User: The target is N6-L-threonylcarbamoyladenine synthase from Rhodobacterales: MSDRPAATRPLILAFDTSAAHCAAAVVSGGRILGQRDEAMARGQAERLIPLLEELLAETGHAWGDLDGLAVVTGPGNFTGLRLAVAAARGLSLGLGVPAVGVTVFEALADGSDGDLTVTLHDKRGTLRQRFRDGAPVAEPEAGPAEDAPASGERADLAVVARIALRRLDAAQPPSPLYLRPADATPSSETVPLLDEA

The starting antibody Fv is: VH: QVQLVQSGAEVKKPGASVKVSCKASGYTFTSYYIHWVRQAPGQGLEWMGYIDPKRDKTNYHQNFKDRVTMTRDTSISTAYMELSRLRSDDTAVYYCARATPLVFGSSAFDPWGQGTTVTVSS VL: DIVMSQSPSSLSASVGDRVTITCKSSQSLFFSAFYFNLLAWYQQKPGKSPKLLIYWASIRASGVPDRFSGSGSGTDFTLTISSLQPEDFATYYCQQYYSGSTFGQGTKLEIK

Predicted starting complex, target first:
């Protein structure tokens, strides 16, 4: 396998700790090779990297086989978002591959035709973003609770990986999407962002 | 089965060079780093440096950087360590080791080669 | 230049004993991006190459018996063997892999 052409089967590791879970998928050229979704309220920091390593091993791959990383950047829990984004940036630096941030809005809108408002709910109300033919036509917004049904709760990591694959050549370091005046002050439980110097 | 097999024992005179080979099998050679560690008789382990075989990049410990060269041949899945201007205190067992993929360039070592004894004597 | 200090240098114990070996680093080994300590433990028997026991300070490598455990964080780390077996008499090394790599000087575990 040492001389496999890179362009024929890109290998993407996608992961998400933005909600009460640790989730990951290994995707090759758009095909899911394996995936995990482990519900948890606590312990994401200790679990994420071991879960990723286990999943790579189960699919017959090593860290050095990766061509890129995909991370869900929100909206979601503040502590979980910083954990995932910091891990993605650290892995990108250590492996020398791009990391692509993908929002839950983008994942839910991917492949849609026509006008779509992606609607999510959190403790404080409604979050939304408008799309046309899968592309954003407005910035994401937060507001009070509304009766509109949610478009979904979580990003499908296979979709996240496919979006990331299209963006690898132009990738910028991922950043969390914060839509509310959340407590952004670093705490003993948060992971620092690598580019903040 | 993941395996690192090293070349045989060497006896050298001071001032000479030695080149130790480390042939990998059972995994994708370019997906892991190869580190080199030596152990003088009755002594502990001394890290010498590593090579990233995918990118052909090296990182040498400062004590060796003027005398060591680490290379690889990806067509035969083999890493090499050459130590020049040998001294009697370079007498040691030289190990190659594969770095686990956890911490990129400095991860824990698994597996190790069987070791190559290099004896430097006049 | 991270210095690793092991204690004790040697230790005598009997089969069935609980054994602890400590390792101190000259700076923190905690890597916050991954939320891990970049420390490993190795076992080496005479005439053999080292064998990985523990990585990330506390995770057992594949095939390592559960009587081996690692603990600690930051600068202070411990390897524990909960019930010593005849095959456990060996030399043990800690390793930092935060910046380059350095090993502790080793702890020789001998039969009493």
């Amino acid at each position: 396998m040492s001389d496999r052409p890179a362009a024929t089967r890109p290998l993407i590791l996608a992961f998400d700790t933005s909600a009460a879970h640790c989730a990951a998928a290994v995707v090759s050229g758009g095909r899911i090779l394996g995936q995990r979704d482990e519900a948890m309220a606590r312990g994401q920091a200790e679990r994420l990297i071991p879960l990723l390593e286990e999943l790579l091993a189960e699919t017959g791959h090593a860290w050095g086989d990766l061509d890129g990383l995909a991370v869900v950047t929100g909206p979601g829990n503040f502590t979980g978002l910083r954990l995932a984004v910091a891990a993605a940036r650290g892995l990108s630096l250590g492996l020398g591959v791009p990391a692509v941030g993908v929002t839950v809005f983008e994942a839910l809108a991917d492949g849609s035709d026509g006008d779509l408002t992606v609607t999510l709910h959190d403790k404080r109300g409604t979050l939304r973003q408008r799309f046309r033919d899968g592309a954003p036509v407005a910035e994401p917004e937060a507001g009070p609770a509304e009766d509109a049904p949610a478009s979904g709760e979580r990003a499908d990591l296979a979709v996240v990986a496919r979006i990331a694959l299209r963006r690898l050549d132009a990738a910028q370091p991922p950043s969390p999407l914060y839509l509310r005046p959340a407590d952004a002050t670093p705490s003993s439980e948060t992971v620092p962002l690598l580019d903040e110097a | 089965q993941v395996q690192l097999v090293q070349s045989g024992a060497e006896v050298k005179k001071p001032g000479a060079s030695v080149k130790v080979s480390c042939k990998a099998s059972g995994y994708t050679f370019t997906s892991y780093y190869i580190h080199w560690v030596r152990q003088a008789p009755g002594q502990g382990l001394e890290w010498m440096g590593y090579i990233d075989p995918k990118r052909d990049k090296t990182n040498y410990h400062q004590n060796f950087k003027d005398r060591v060269t680490m290379t690889r041949d990806t067509s035969i899945s083999t890493a090499y360590m050459e130590l020049s201007r040998l001294r009697s205190d370079d007498t040691a067992v030289y190990y190659c080791a594969r770095a686990t993929p956890l911490v990129f360039g400095s991860s824990a070592f698994d597996p190790w080669g069987q070791g190559t004894t290099v004896t430097v004597s006049s | 230049d991270i210095v690793m200090s092991q204690s004790p240098s040697s230790l005598s114990a009997s089969v069935g004993d609980r054994v602890t070996i400590t390792c101190k680093s000259s700076q923190s080994l905690f890597f916050s991006a991954f939320y891990f300590n970049l420390l490993a433990w190795y076992q080496q028997k005479p005439g053999k190459s080292p064998k990985l026991l523990i990585y990330w300070a506390s995770i057992r490598a594949s095939g390592v018996p559960d009587r081996f455990s690692g603990s600690g964080s930051g600068t202070d780390f411990t390897l524990t063997i909960s019930s010593l077996q005849p095959e456990d008499f060996a030399t043990y090394y800690c390793q930092q892999y935060y910046s380059g790599s350095t090993f502790g000087q080793g702890t020789k575990l001998e039969i009493k």

Which site are we looking at?

Model: A mostly helical surface, taking in target residues from Ala45 to Glu53, Ala62 to Asp65 and Ala86 to Gly96, plus a loop around Pro192. Numbering is sequential along each chain, with no antibody scheme. All structures and binding outcomes here are computer predictions, not measurements.

User: Does heavy-chain Pro101 to Phe with light-chain Tyr35 to Phe bind more or less avidly than the start, our first template?

Model: Less avidly, by prediction. CDR-H3 loses a rigid proline and CDR-L1 a hydroxyl, but neither design docks reliably, so contacts cannot explain it.

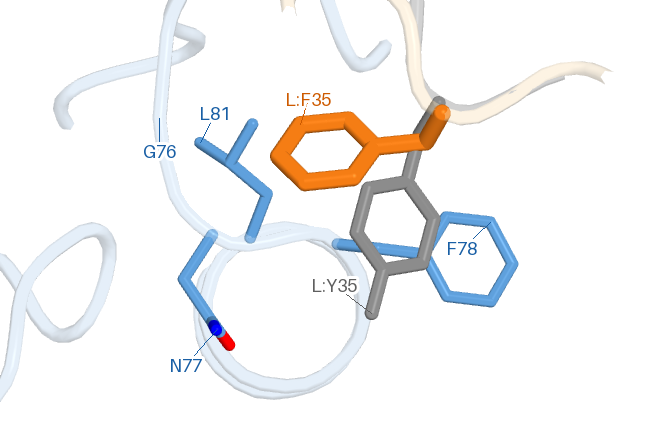
Light-chain Tyr35 to Phe, with the template overlaid on the mutant's pose: old side chain gray, new one orange, and target Gly76, Asn77, Phe78 and Leu81 blue. Each close-up shows one of several predicted models, with close polar atoms joined by dashes; the text counts only contacts that most of the models share.

User: True or false: with heavy-chain Pro101 to Val, the antibody no longer binds as well as the template.

Model: True, it is predicted to bind less well. Proline may help shape CDR-H3, though both poses are uncertain.

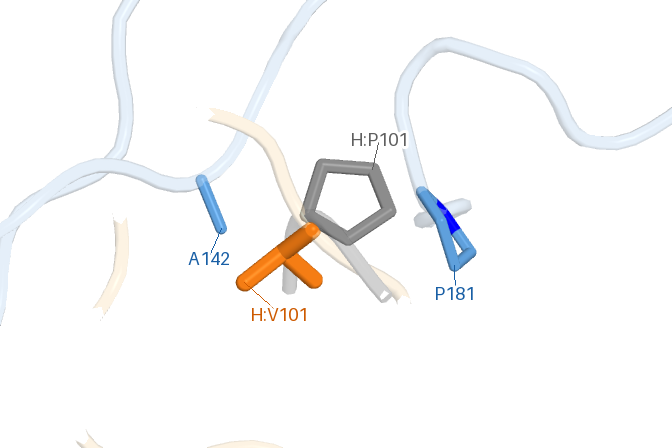
Heavy-chain Pro101 to Val near target Ala142 and Pro181, with the template overlaid on the mutant's pose.

User: Does heavy-chain Phe104 to Tyr with light-chain Trp56 to Asp improve or worsen binding?

Model: It worsens predicted binding. CDR-H3 gains a hydroxyl while CDR-L2 trades a large ring for a charge. With no dependable pose, the cause stays open.

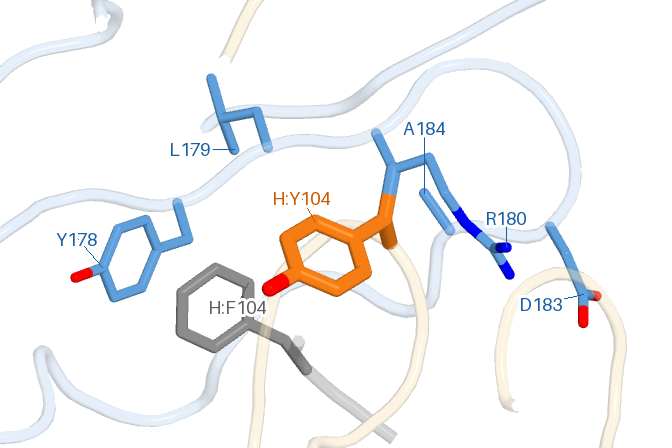
Heavy-chain Phe104 to Tyr near target Tyr178, Leu179 and Arg180, with the template overlaid on the mutant's pose.

User: Does heavy-chain Tyr32 to Val with light-chain Ala33 to Leu damage the interface?

Model: Yes, binding is expected to suffer. CDR-H1 loses bulk and CDR-L1 gains it, with no trustworthy contacts to interpret.

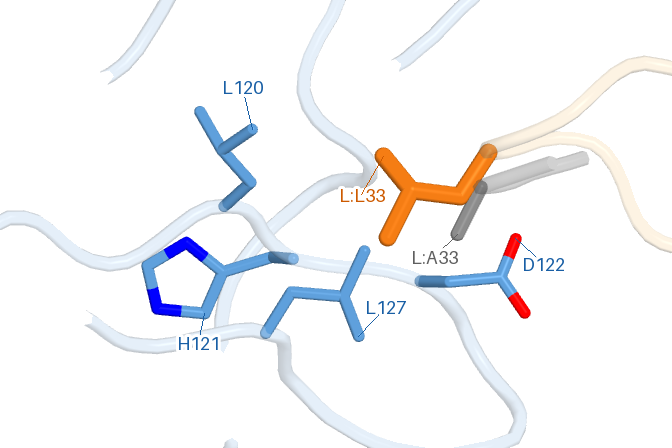
Light-chain Ala33 to Leu near target Leu120, His121 and Asp122, with the template overlaid on the mutant's pose.

User: Heavy-chain Thr30 to Leu plus heavy-chain Tyr32 to Asn: good idea or bad?

Model: Bad idea; predicted binding drops. Both mutants lacking this CDR-H1 tyrosine fare worse, but neither changes it alone or docks convincingly.

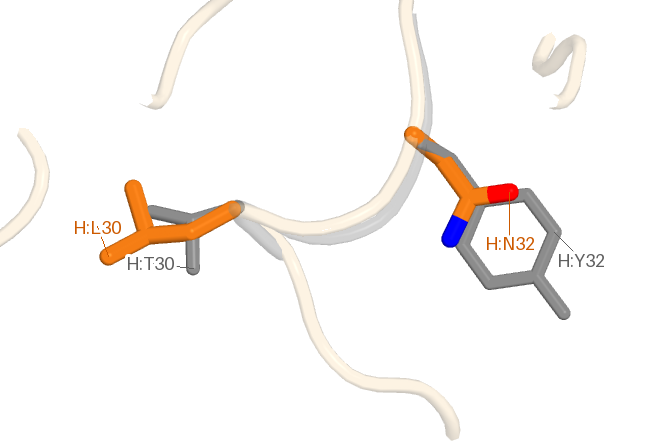
Heavy-chain Thr30 to Leu and Tyr32 to Asn, with the template overlaid on the mutant's pose and no target residue close enough to draw.

User: True or false: light-chain Phe34 to Trp would outperform the template.

Model: False, it is predicted to underperform. The ring in CDR-L1 grows, but the uncertain poses offer no explanation. The start remains the template.

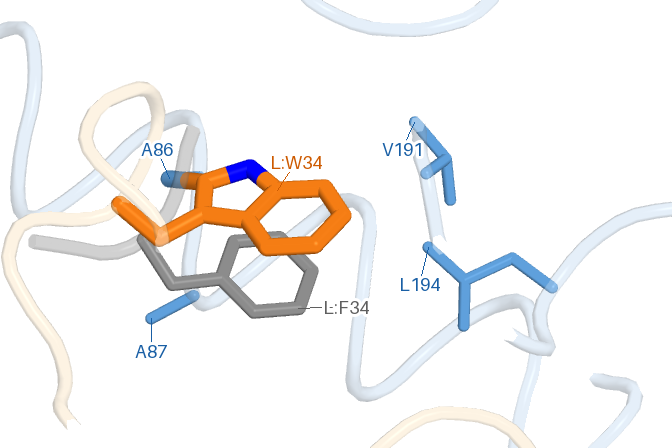
Light-chain Phe34 to Trp near target Ala86, Ala87, Val191 and Leu194, with the template overlaid on the mutant's pose.

User: With light-chain Phe31 to Tyr and light-chain Ile59 to Tyr, is binding more or less avid?

Model: Far more avid, by prediction, and a well-defined pose appears. Tyr59 in CDR-L2 rests against target Pro50, while Tyr31 in CDR-L1 just grazes target Gly90. Aromatic rings stack well on proline, which may help, but neither mutation is tested alone. Both enter the template.

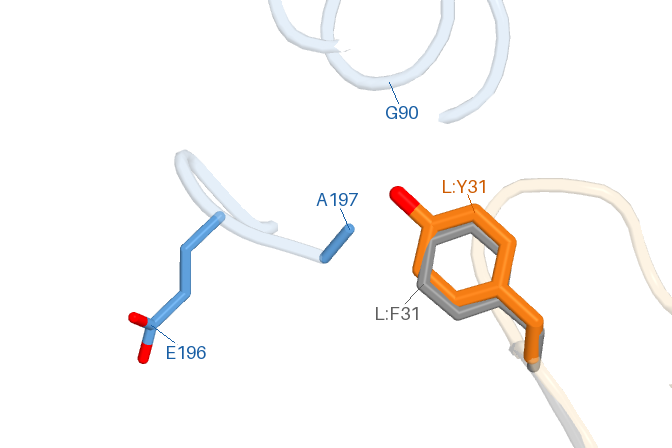
Light-chain Phe31 to Tyr near target Gly90, Glu196 and Ala197.

User: True or false: with light-chain Trp56 to Leu, binding falls short of this new template.

Model: True, predicted binding is far weaker. The CDR-L2 tryptophan covers target Ile49 and Pro50, and the mutant has no reliable pose. Leucine is hydrophobic too, so the broad, flat ring probably matters.

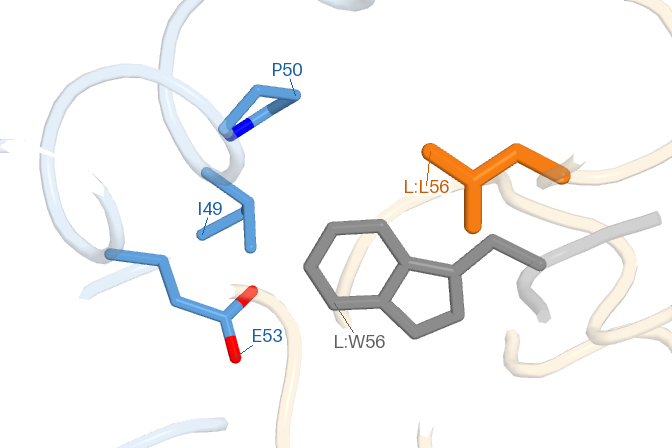
Light-chain Trp56 to Leu near target Ile49, Pro50 and Glu53.

User: Does heavy-chain Ser31 to Lys improve or worsen binding?

Model: It greatly worsens computed binding. This CDR-H1 serine sits against target Gly64 and hydrogen-bonds to target Asp65. Lysine might seem suited to an aspartate, yet the pose becomes uncertain, suggesting that the spot needs a short side chain.

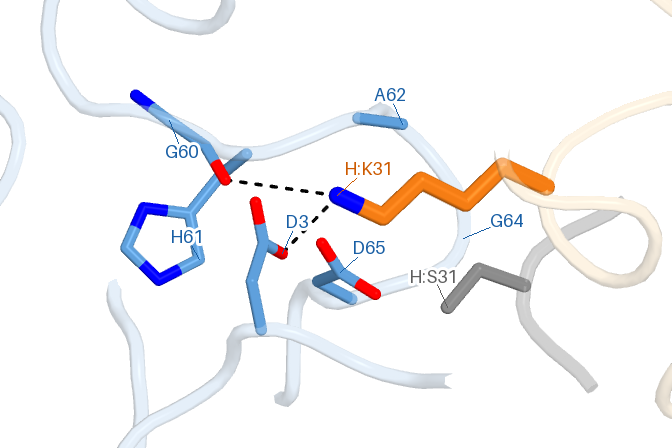
Heavy-chain Ser31 to Lys near target Ala62, Gly64 and Asp65.

User: Does light-chain Ser32 to Glu damage the interface?

Model: No, binding is expected to benefit. The CDR-L1 serine only brushes target Val191, whereas glutamate packs against target Pro192. No salt bridge appears, so longer reach is a plausible reason. Glu32 joins the template.

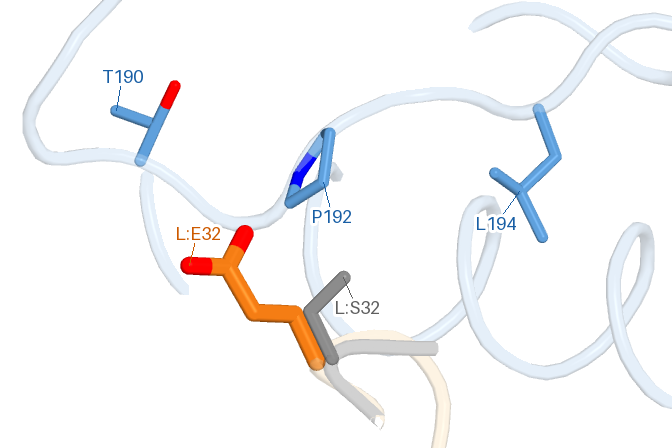
Light-chain Ser32 to Glu near target Thr190, Pro192 and Leu194.

User: Heavy-chain Ser31 to Lys plus heavy-chain Pro101 to Val: good idea or bad?

Model: Bad idea; predicted binding drops sharply. The template's serine bonds to target Asp65 and its proline skims target Gly64, Gly94 and Leu95, while the mutant cannot be placed reliably. Lysine alone is enough to unsettle the previous template, so valine's share is unclear.

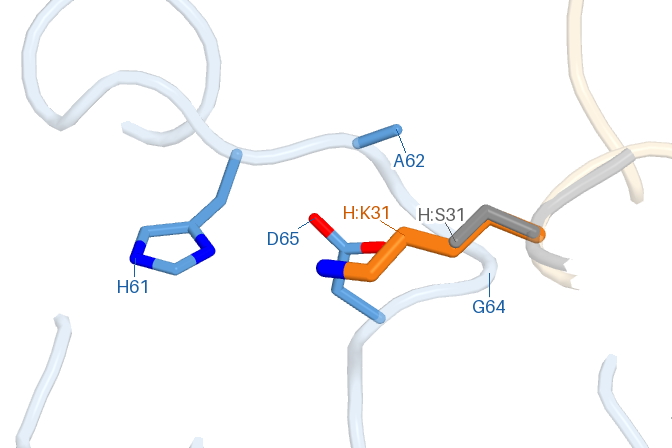
Heavy-chain Ser31 to Lys near target His61, Gly64 and Asp65, with the mutant overlaid on the template's pose.

User: True or false: heavy-chain Arg55 to Tyr with light-chain Phe36 to Asp would outperform the template.

Model: False, it is predicted to underperform badly, with no settled pose. Arg55 in CDR-H2 hydrogen-bonds to the backbone of target Leu95 and Gly96, and Phe36 in CDR-L1 lies on target Ile49 and Pro50. Losing those bonds, putting a charge on that hydrophobic patch, or both could be responsible.

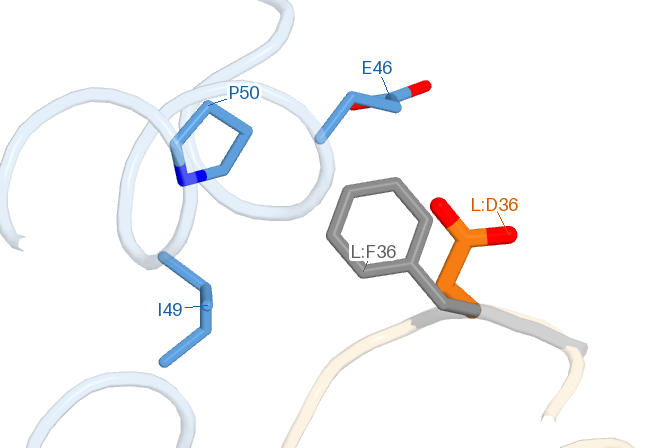
Light-chain Phe36 to Asp near target Glu46, Ile49 and Pro50, with the mutant overlaid on the template's pose.

User: Does the heavy-chain Pro101 to Gln mutant bind more or less avidly?

Model: Far less avidly in the prediction, and its placement is uncertain. Proline's faint contacts with target Gly64, Gly94 and Leu95 hardly explain that. Since every mutant replacing it fares worse, its constrained backbone may hold CDR-H3 in shape.

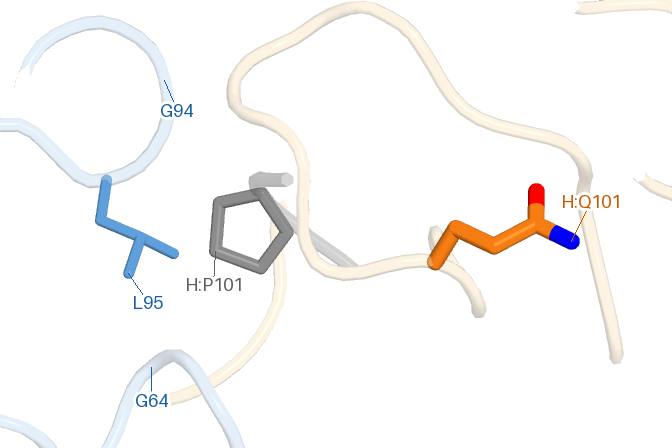
Heavy-chain Pro101 to Gln near target Gly64, Gly94 and Leu95, with the mutant overlaid on the template's pose.

User: True or false: with light-chain Tyr35 to Phe alone, the antibody no longer binds as well.

Model: False; it is predicted to bind about as well. Tyrosine contacts target Ala45 and Glu46, while phenylalanine keeps only Ala45, so the hydroxyl seems dispensable. The template retains tyrosine.

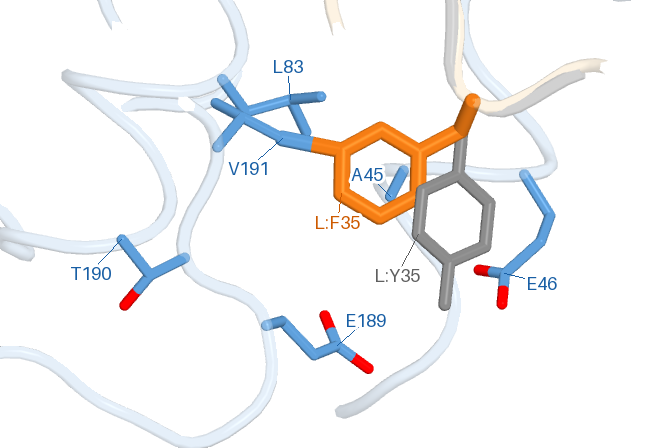
Light-chain Tyr35 to Phe near target Ala45, Glu46 and Leu83.

User: Does light-chain Tyr35 to His improve or worsen binding?

Model: Neither; the prediction looks neutral. Like tyrosine, histidine lies against target Ala45 and Glu46, suggesting that various flat rings serve here. The template is unchanged.

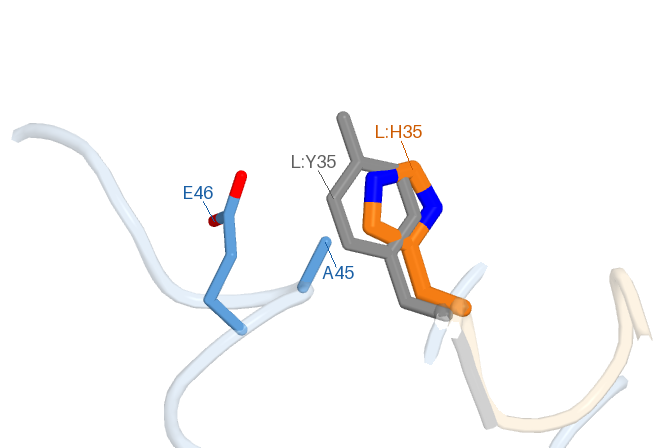
Light-chain Tyr35 to His near target Ala45 and Glu46.

User: Does heavy-chain Ser31 to Arg with light-chain Glu32 to Ser damage the interface?

Model: Yes, binding is expected to suffer severely. The template's serine meets target Gly64 and Asp65 and its glutamate meets target Pro192; the mutant has no clear pose. The previous template docks with light-chain Ser32, which points to arginine, probably too long here, like lysine.

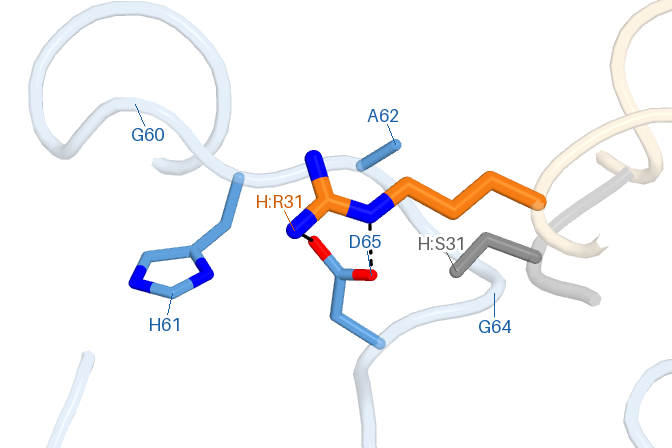
Heavy-chain Ser31 to Arg near target Ala62, Gly64 and Asp65.

User: Light-chain Phe36 to Leu: good idea or bad?

Model: Good idea; predicted affinity rises greatly. Phenylalanine touches target Ile49 and Pro50, and leucine only Ile49, so the contacts alone do not explain the gain. A smaller hydrophobic side chain may let its neighbours fit more closely. Leu36 is kept.

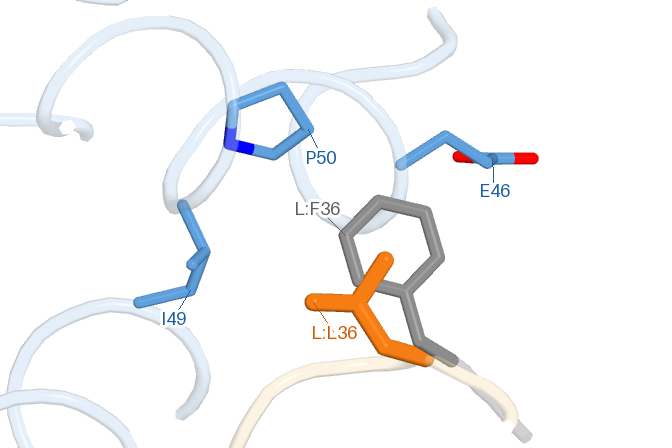
Light-chain Phe36 to Leu near target Glu46, Ile49 and Pro50.

User: Which design ranks best overall?

Model: The one carrying light-chain Phe31 to Tyr, Ser32 to Glu, Phe36 to Leu and Ile59 to Tyr. It has a confidently modelled interface and is predicted to bind far better than the start: VH: QVQLVQSGAEVKKPGASVKVSCKASGYTFTSYYIHWVRQAPGQGLEWMGYIDPKRDKTNYHQNFKDRVTMTRDTSISTAYMELSRLRSDDTAVYYCARATPLVFGSSAFDPWGQGTTVTVSS VL: DIVMSQSPSSLSASVGDRVTITCKSSQSLFYEAFYLNLLAWYQQKPGKSPKLLIYWASYRASGVPDRFSGSGSGTDFTLTISSLQPEDFATYYCQQYYSGSTFGQGTKLEIK

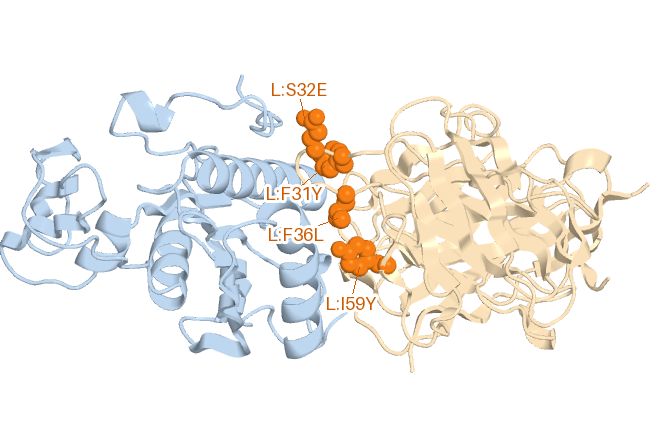
The whole final complex, with the target pale blue, the antibody pale orange and side chains that differ from the start as orange spheres.

User: What does this target want from a binder?

Model: The predictions favor hydrophobic cover over target Ile49 and Pro50, supplied by light-chain Phe34, Leu36, Trp56 and Tyr59, with a broad ring at 56 and leucine over phenylalanine at 36. Light-chain Tyr31 and Glu32 reach target Leu194 and Pro192, while light-chain position 35 accepts Tyr, Phe or His. Light-chain framework Tyr55, never varied, hydrogen-bonds to target Glu53.

On the heavy chain, they favor a small, polar Ser31 beside target Asp65 and a proline at 101. Other heavy-chain roles rest mainly on the modelled structure: Lys54 and Arg55 donate hydrogen bonds to the backbone of target Gly64 and Leu95, Tyr32 meets target Ala62, Thr100 and Leu102 lie against target Trp63, and Phe104 covers target Leu93.

They argue against long, positively charged side chains at heavy-chain 31, replacing heavy-chain Pro101 and shrinking light-chain Trp56. Less certainly, they also disfavor tryptophan at light-chain 34 and a negative charge at light-chain 36.